Target, the iron-sulfur cluster assembly protein CyaY from Thioalkalivibrio: MSQPSFAVFAEQTLDEIYNRLSDQDGLDDLDIDLIDGVLTLEFEDGAQMILNRQEAAQQIWLSSPEGPAHFGYNEDEDAWLDDRNGDDLHETVARVIGQKLGVRVEL

Starting design, a helical minibinder of 83 residues: SRRRRERFLEILDRYAENADDAFETLLDIFDGDQEEALEAFRENMRLLLSREEREILDELFEDPDFQDFLADYLRELRRRRRQ

Co-folded model of the target and the binder:
């Protein structure tokens, strides 16, 4: 059995996040696009979150109102973790959206 | 052109934290290879930019001297932000 490549695994992760956000109630004011492997979220005030894979780093990179964050996959934790503070990718995305919209977001 | 360079620097100031962070990280990944780091930096910045801004970036990167200028600018930006 082969393991998925970084590119495939990162794309699957972004697809999952996109689908989960698209399925959640209360996010009607959030414009969500997944195009060419780049997940873009736009809030009503024009603020954005952008997630993309970064092949050179083998990471998923986030640009958000909180600033940049770089998530590497940790096999022991089975999670994408911020390489500077250890925060989980899903928890980070959920927190930023939740703080911005005033709702609870679960990923 | 000088006008487009100035306009791009204004764009870069808007994304200063991301730009500084991305360039430093990419330089480290490429073991200080400035050319490879700047090419990856260009691709990263394109994700943040509008279509018009991407055209400015692409035009500037055709100038071989621009890459050296940009690297110097980003190093200076990092020094200022560490204040």
């Amino acid at each position: 059995m082969s393991q998925p490549s970084f590119a495939v695994f990162a794309e699957q992760t972004l697809d999952e996040i996109y689908n989960r956000l698209s399925d959640q109630d209360g996010l009607d004011d959030l414009d969500i696009d997944l195009i060419d492997g780049v997940l873009t979220l736009e809030f009503e005030d024009g603020a954005q979150m952008i997630l993309n894979r970064q092949e050179a780093a083998q990471q998923i990179w986030l640009s958000s109102p909180e600033g940049p964050a770089h998530f590497g996959y940790n096999e022991d934790e089975d999670a994408w973790l911020d390489d500077r503070n250890g925060d989980d990718l899903h928890e980070t995305v959920a927190r930023v959206i939740g703080q911005k919209l005033g709702v609870r977001v679960e990923l | 052109s000088r006008r487009r360079r100035e306009r791009f620097l204004e764009i870069l100031d808007r994304y200063a934290e991301n730009a500084d962070d991305a360039f430093e990280t990419l330089l480290d990944i490429f073991d200080g290879d400035q050319e490879e780091a700047l090419e990856a930096f260009r691709e990263n910045m394109r994700l943040l930019l509008s279509r018009e801004e991407r055209e400015i970036l692409d035009e500037l990167f055709e100038d071989p001297d621009f890459q050296d200028f940009l690297a110097d600018y980003l190093r200076e930006l990092r020094r200022r932000r560490r204040q």

The site lay mainly on the target's strands, which carried Val38, Ile50, Asn52, Gln54, Trp61, Ser63, Pro68 and His70. Helical Ala56 and Ala57 and loop residues Gly67 and Arg84 completed it. The binder met this surface with its second and third helices.

All structures and binding changes were computed, and none was checked by measurement. Each trial was compared with the baseline, the best design up to that point.

## Trial 1: position 48

Changing leucine 48 to proline appeared to impair predicted binding severely. In helix 3, the leucine had only grazed target Ile50 and Ser63, and the variant could not be placed reliably. Proline lacks a backbone amide hydrogen, so it probably disrupted the helix.

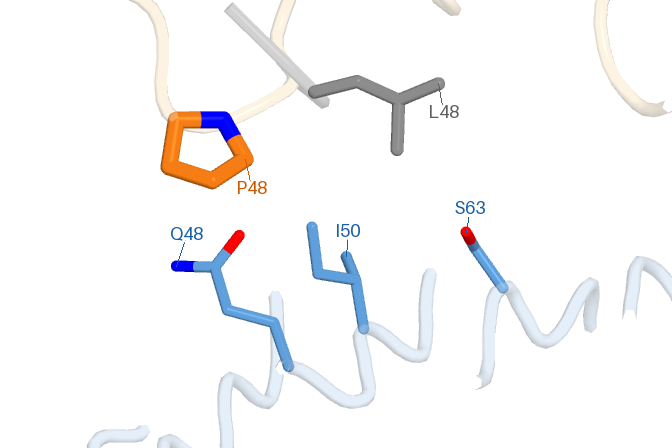
Leucine 48 to proline, overlaid on the earlier pose, with the old side chain gray, the new one orange, and target Gln48, Ile50 and Ser63 blue. Dashes in these pictures mark polar contacts in a single prediction; the text counts only contacts that most of the models share.

## Trial 2: positions 17, 21 and 22

The binder was altered by glutamate 17 to glutamine, aspartate 21 to tyrosine and alanine 22 to phenylalanine. Its predicted grip loosened greatly. In helix 2, Glu17 and Asp21 had rested on target Pro68, and Asp21 had also made a hydrogen bond to target His70 and a salt bridge to target Arg84. No dependable pose emerged, but phenylalanine may have been too large for the space where alanine had met target Trp61.

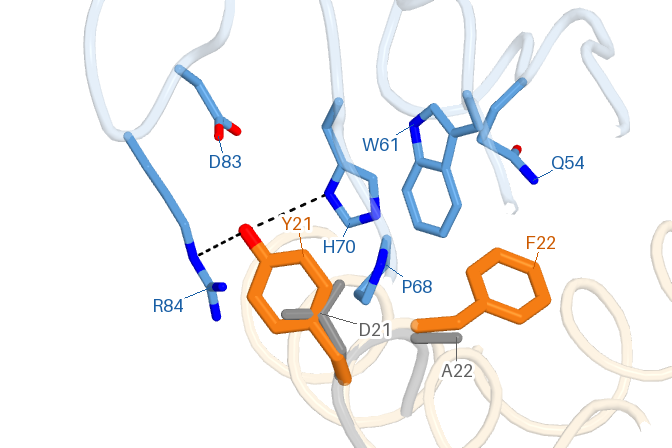
Aspartate 21 to tyrosine and alanine 22 to phenylalanine, with target Trp61, Pro68, His70 and Arg84.

## Trial 3: positions 21, 25 and 30

A variant was built with aspartate 21 to glutamate, threonine 25 to tryptophan and phenylalanine 30 to isoleucine. It was predicted to be a much weaker binder. Binder Thr25 had lain against target Trp61 and His70, and binder Phe30 against target Ala56. Keeping the charge at 21 was not enough, though the uncertain pose left the cause open.

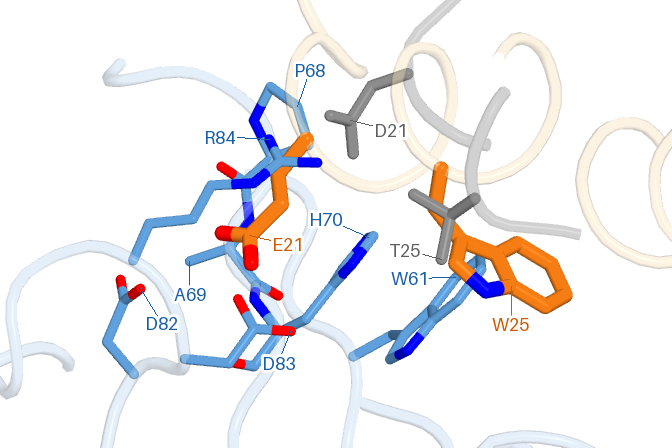
Threonine 25 to tryptophan and aspartate 21 to glutamate, overlaid on the earlier pose, with target Trp61, His70 and Arg84.

## Trial 4: positions 18, 47 and 54

With asparagine 18 to histidine, leucine 47 to isoleucine and arginine 54 to glutamine, predicted binding went down. Binder Asn18 had hydrogen-bonded to target Ser63, and binder Leu47 had touched target Asn52, while binder Arg54 had no lasting contact. Either interface substitution could have spoiled the fit, but the model was too uncertain to tell.

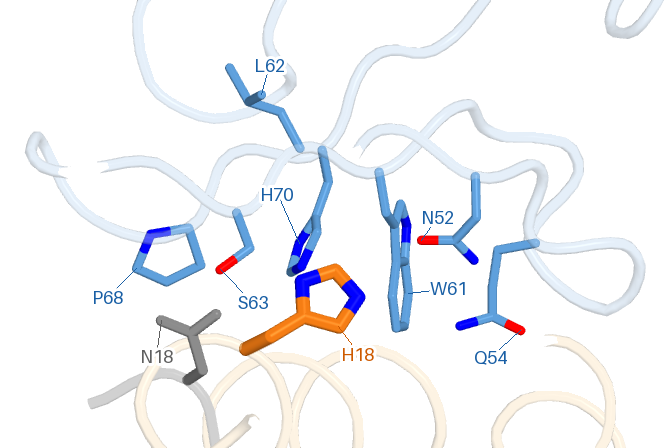
Asparagine 18 to histidine, with target Trp61, Ser63 and Pro68.

## Trial 5: positions 18, 25 and 26

Asparagine 18 to valine, threonine 25 to tyrosine and leucine 26 to threonine together appeared to impair modelled binding greatly. The variant had no trustworthy pose. Binder Leu26 had leaned on target Trp61, and a shorter, more polar threonine might have covered that ring poorly.

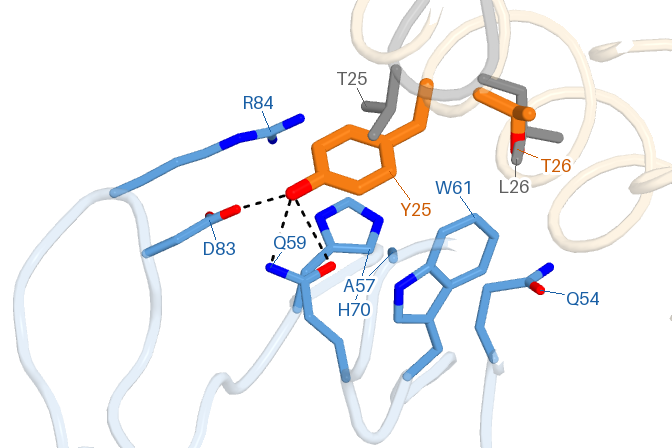
Threonine 25 to tyrosine and leucine 26 to threonine, with target Gln54, Trp61 and His70.

## Trial 6: position 21

The binder received one substitution, aspartate 21 to leucine. Its predicted grip tightened, and this became the baseline. Leucine gave up the hydrogen bond and salt bridge, instead packing against target Pro68, His70 and Arg84, while binder Thr25 gained a hydrogen bond to that histidine. Rings and the stem of an arginine offer nonpolar surface, and covering it plausibly spared the cost of stripping water from a charge.

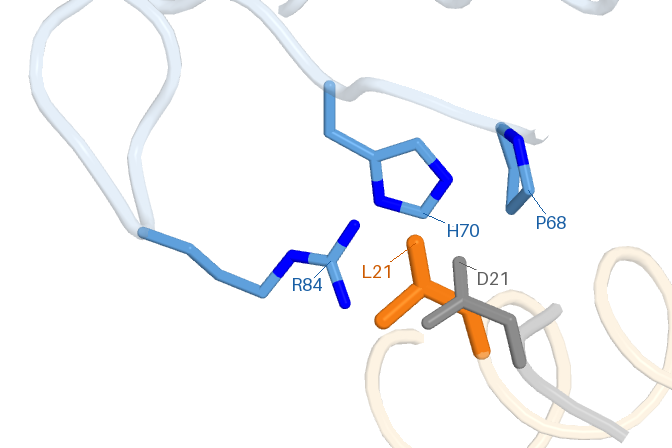
Aspartate 21 to leucine, with target Pro68, His70 and Arg84.

## Trial 7: positions 11, 21 and 44

Isoleucine 11 to alanine, leucine 21 to aspartate and asparagine 44 to glutamine were built into the baseline. The variant was the stronger binder in prediction, and all three were carried forward.

Binder Asp21 recovered its polar contacts, and position 11 remained off the interface. Binder Gln44 stayed against target Trp61 and, one methylene longer than asparagine, reached target Asn52 and Gln54 with hydrogen bonds. Binder Leu47 gained contact with target Val38, while binder Thr25 lost its hydrogen bond and Leu26 its contact with target Gln54. The glutamine was a plausible source of the gain, but it was not tested alone.

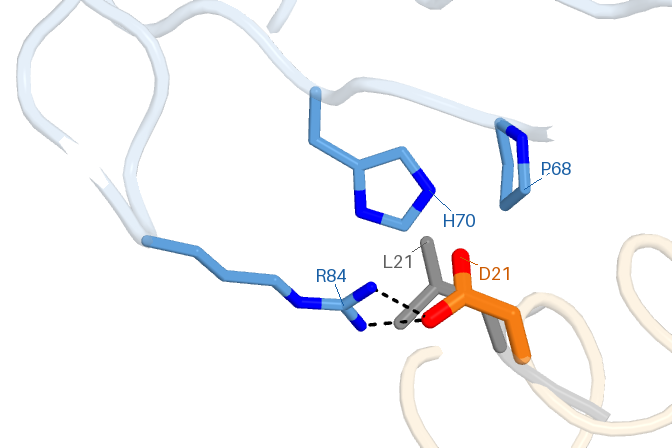
Leucine 21 to aspartate, with target Pro68, His70 and Arg84.

## Trial 8: positions 17, 26 and 29

With glutamate 17 to arginine, leucine 26 to tyrosine and isoleucine 29 to methionine, computed binding fell sharply. The old side chains had covered target Pro68, Trp61 and the Ala56–Ala57 pair, respectively. Charge reversal or extra bulk might have interfered, but there was no reliable pose to examine.

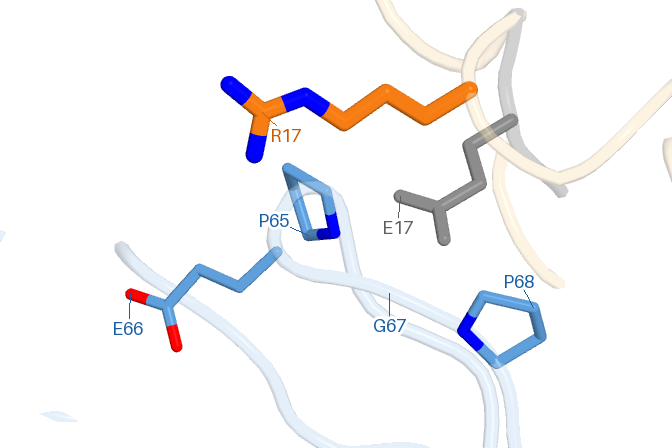
Glutamate 17 to arginine, overlaid on the earlier pose, with target Glu66, Gly67 and Pro68.

## Trial 9: positions 25, 26 and 44

Threonine 25 to lysine, leucine 26 to tryptophan and glutamine 44 to tryptophan appeared to impair predicted binding greatly. Yet new contacts formed: binder Lys25 bonded to target Gln59 and Asp83, binder Trp26 reached target Gln54, and binder Trp44 hydrogen-bonded to target Ser63.

Against that, the hydrogen bonds to target Asn52, Gln54 and His70 disappeared, and binder Phe30 left target Ala56. Large side chains around target Trp61 may have displaced interactions worth more than those they added.

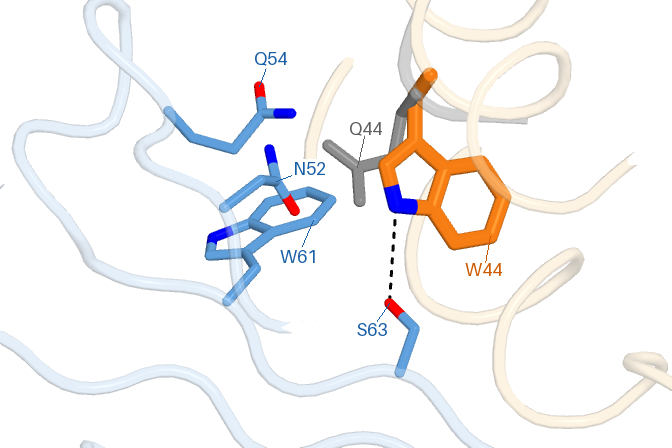
Glutamine 44 to tryptophan, with target Asn52, Gln54, Trp61 and Ser63.

## Trial 10: position 48

The binder was altered by leucine 48 to histidine. Its predicted grip stayed about as it was, and the baseline was kept. Like leucine, histidine only brushed target Ile50 and Ser63. This tolerance suggested that proline's problem here had been its effect on the backbone.

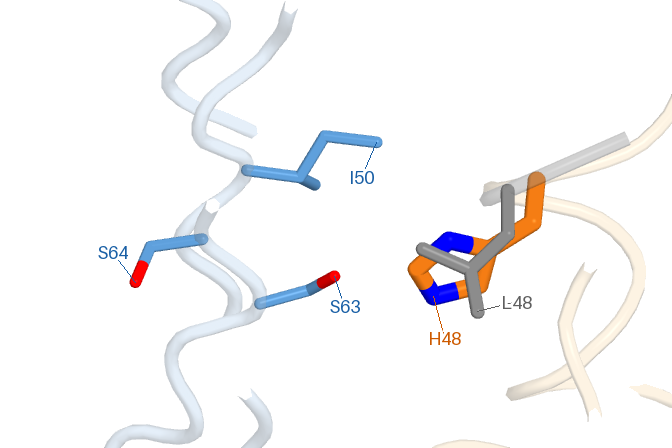
Leucine 48 to histidine, with target Ile50, Ser63 and Ser64.

## Trial 11: positions 18, 25 and 47

A variant combined asparagine 18 to threonine, threonine 25 to tyrosine and leucine 47 to tryptophan. It was computed to be neither clearly stronger nor weaker, and was not adopted. Binder Thr18 hydrogen-bonded to target Ser63. Binder Tyr25 kept the contacts with target Trp61 and His70 and added hydrogen bonds to target Gln59 and Asp83, but binder Trp47 lacked leucine's contact with target Ile50. Gains and losses may have cancelled. Tyrosine alone now seemed unlikely to explain trial 5.

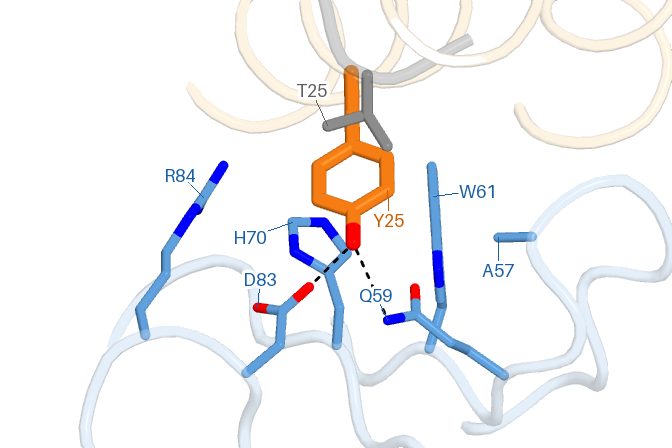
Threonine 25 to tyrosine, with target Gln59, Trp61, His70 and Asp83.

## Trial 12: positions 21, 22 and 47

With aspartate 21 to glutamine, alanine 22 to tryptophan and leucine 47 to tryptophan, predicted binding dropped steeply. No convincing complex was obtained. Binder Trp47 had been tolerated in trial 11, and the salt bridge had been dispensable in trial 6. Suspicion therefore fell on bulk at 22, where alanine had just reached target Trp61.

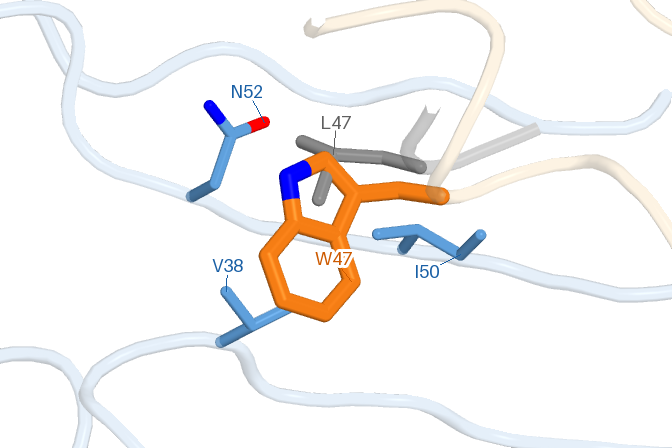
Leucine 47 to tryptophan, with target Val38, Ile50 and Asn52.

## Trial 13: positions 21, 26 and 47

Aspartate 21 to asparagine, leucine 26 to valine and leucine 47 to aspartate appeared to impair computed binding severely. The pose was unresolved. Binder Leu47 had covered target Val38, Ile50 and Asn52, a largely nonpolar patch probably unsuited to a carboxylate. The lost charge at 21 and shorter side chain at 26 could also have contributed.

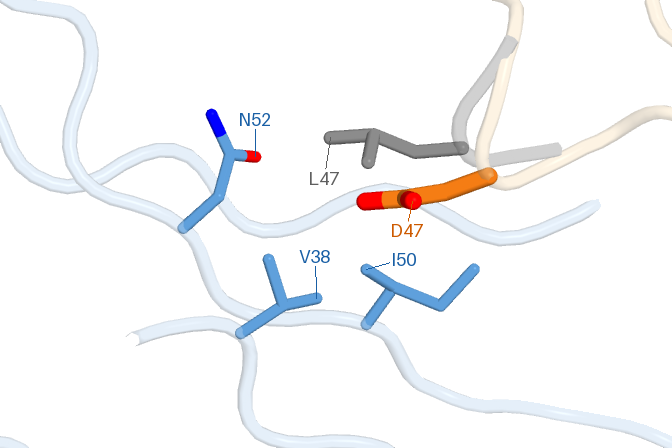
Leucine 47 to aspartate, overlaid on the earlier pose, with target Val38, Ile50 and Asn52.

## Trial 14: position 65

The binder was altered by aspartate 65 to glycine. Its modelled grip was essentially unchanged, and the baseline stood. Neither residue made lasting contact with the target from this position in helix 5.

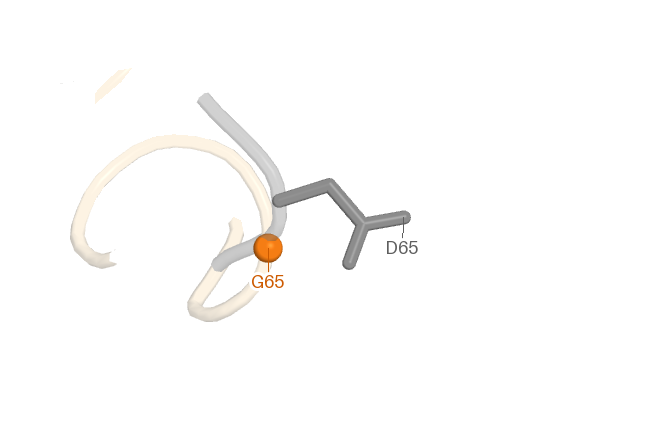
Aspartate 65 to glycine, with no target residue near enough to draw.

## Trial 15: position 68

The aspartate 68 to asparagine variant was built from the baseline. It was predicted to bind about equally well and was not retained. This helix 5 position also lay off the interface before and after, which probably explained why its charge mattered little.

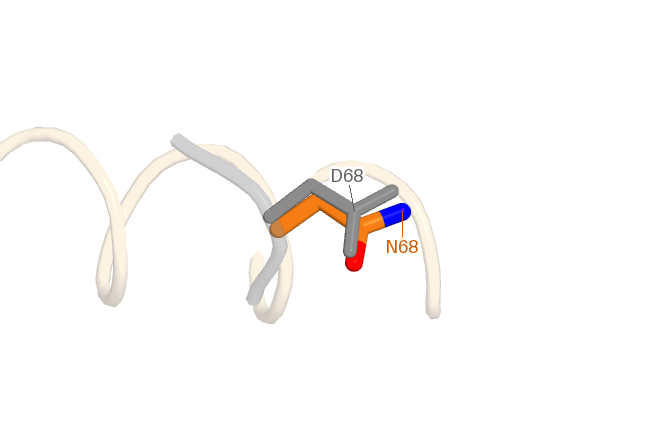
Aspartate 68 to asparagine, with no target residue within drawing range.

## Trial 16: positions 15, 22 and 44

With tyrosine 15 to leucine, alanine 22 to isoleucine and glutamine 44 to tryptophan, expected binding went far down. Binder Tyr15, in a loop, had held no stable contact, and the variant could not be positioned with confidence. Crowding at target Trp61 and loss of the glutamine's hydrogen bonds were both plausible causes.

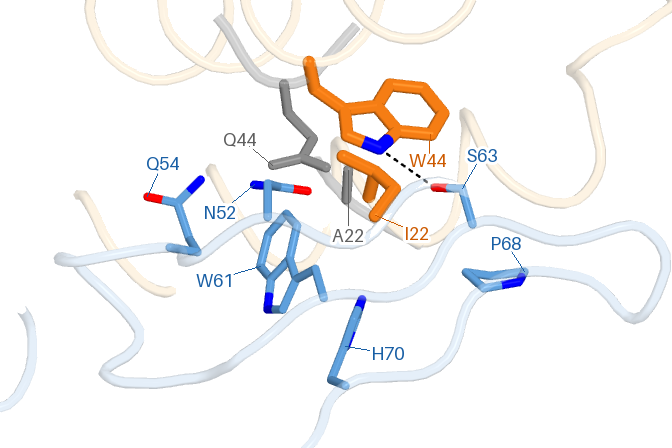
Glutamine 44 to tryptophan and alanine 22 to isoleucine, with target Asn52, Gln54 and Trp61.

## Trial 17: positions 17, 26 and 29

Glutamate 17 to leucine, leucine 26 to phenylalanine and isoleucine 29 to lysine appeared to impair predicted binding greatly. Binder Phe26 added contacts with target Gln54 and Ala56. However, binder Leu17 scarcely reached target Pro68, binder Lys29 retained only target Ala57, and binder Leu47 lost target Val38. Lysine may have suited the alanine patch poorly, or the new ring may have disturbed neighbouring packing.

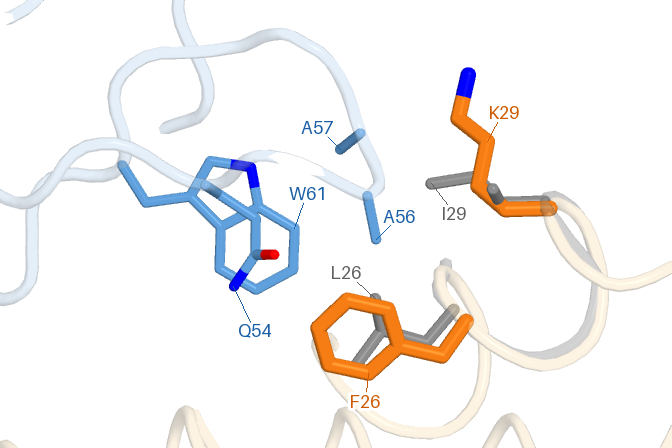
Leucine 26 to phenylalanine and isoleucine 29 to lysine, with target Gln54, Ala56, Ala57 and Trp61.

## Trial 18: positions 17, 26 and 47

The binder was altered by glutamate 17 to glycine, leucine 26 to isoleucine and leucine 47 to glycine. Its predicted grip became much looser, and the pose shifted. Binder Ile26 still met target Trp61, but the glycines gave up the packing at 17 and 47. Binder Asp21 lost its contact with target Pro68 and its bond to target His70, and binder Gln44 its bond to target Asn52. Glycine both removes a side chain and destabilizes helices, which might explain how far the effects spread.

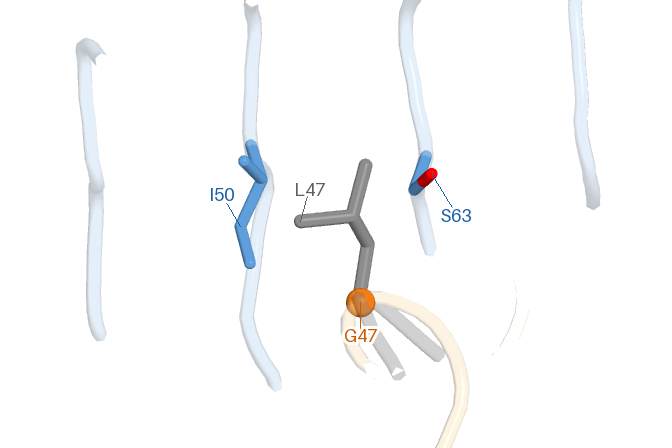
Leucine 47 to glycine, with the old binder overlaid on the new pose beside target Ile50 and Ser63.

## Trial 19: positions 17, 18 and 48

A variant was built with glutamate 17 to aspartate, asparagine 18 to valine and leucine 48 to histidine. It was predicted to be the stronger binder and became the baseline. Binder His48 now settled against target Ile50, whereas binder Asp17 only skimmed target Gly67 and Pro68, and binder Val18 lightly touched target Ser63. Histidine alone had made little difference, so the gain presumably needed at least one other substitution. These small contact changes did not fully explain it.

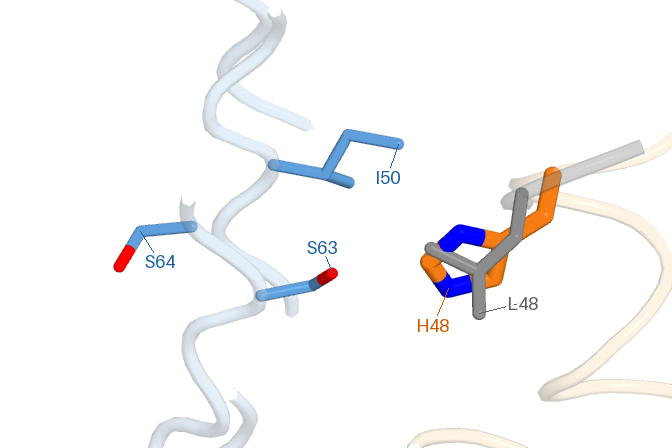
Leucine 48 to histidine, with target Ile50, Ser63 and Ser64.

## The resulting design

The best design overall came from trial 19: SRRRRERFLEALDRYADVADDAFETLLDIFDGDQEEALEAFREQMRLHLSREEREILDELFEDPDFQDFLADYLRELRRRRRQ

It was predicted to bind far better than the start, from which it differed by Ala11, Asp17, Val18, Gln44 and His48.

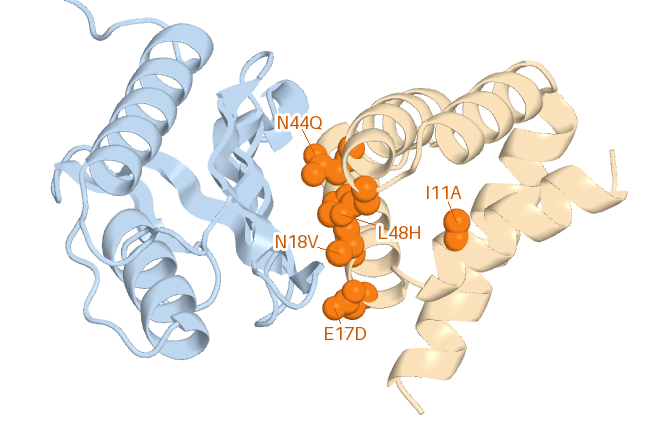
The whole final complex, with the target pale blue, the binder pale orange and side chains that differ from the start as orange spheres.

The predictions favored a binder that surrounded target Trp61 with moderately sized side chains: Thr25, Leu26 and Gln44, whose amide also reached target Asn52 and Gln54. Nonpolar residues covered the flanks, with binder Ile29 and Phe30 at the target's alanine pair and binder Leu47 on target Val38 and Ile50, joined at Ile50 by binder His48. Binder position 21 could engage target Pro68, His70 and Arg84 through either aspartate's polar bonds or leucine's packing, and leucine did better in the only direct comparison.

The predictions disfavored proline at binder position 48. They also went against variants with bulk at 22, tryptophan at 44, aspartate or glycine at 47, or any tested replacement of Leu26, Ile29 or Phe30, although these always came with other substitutions. Overall, they favored keeping the helices and the fit around target Trp61 intact over adding contacts with larger side chains.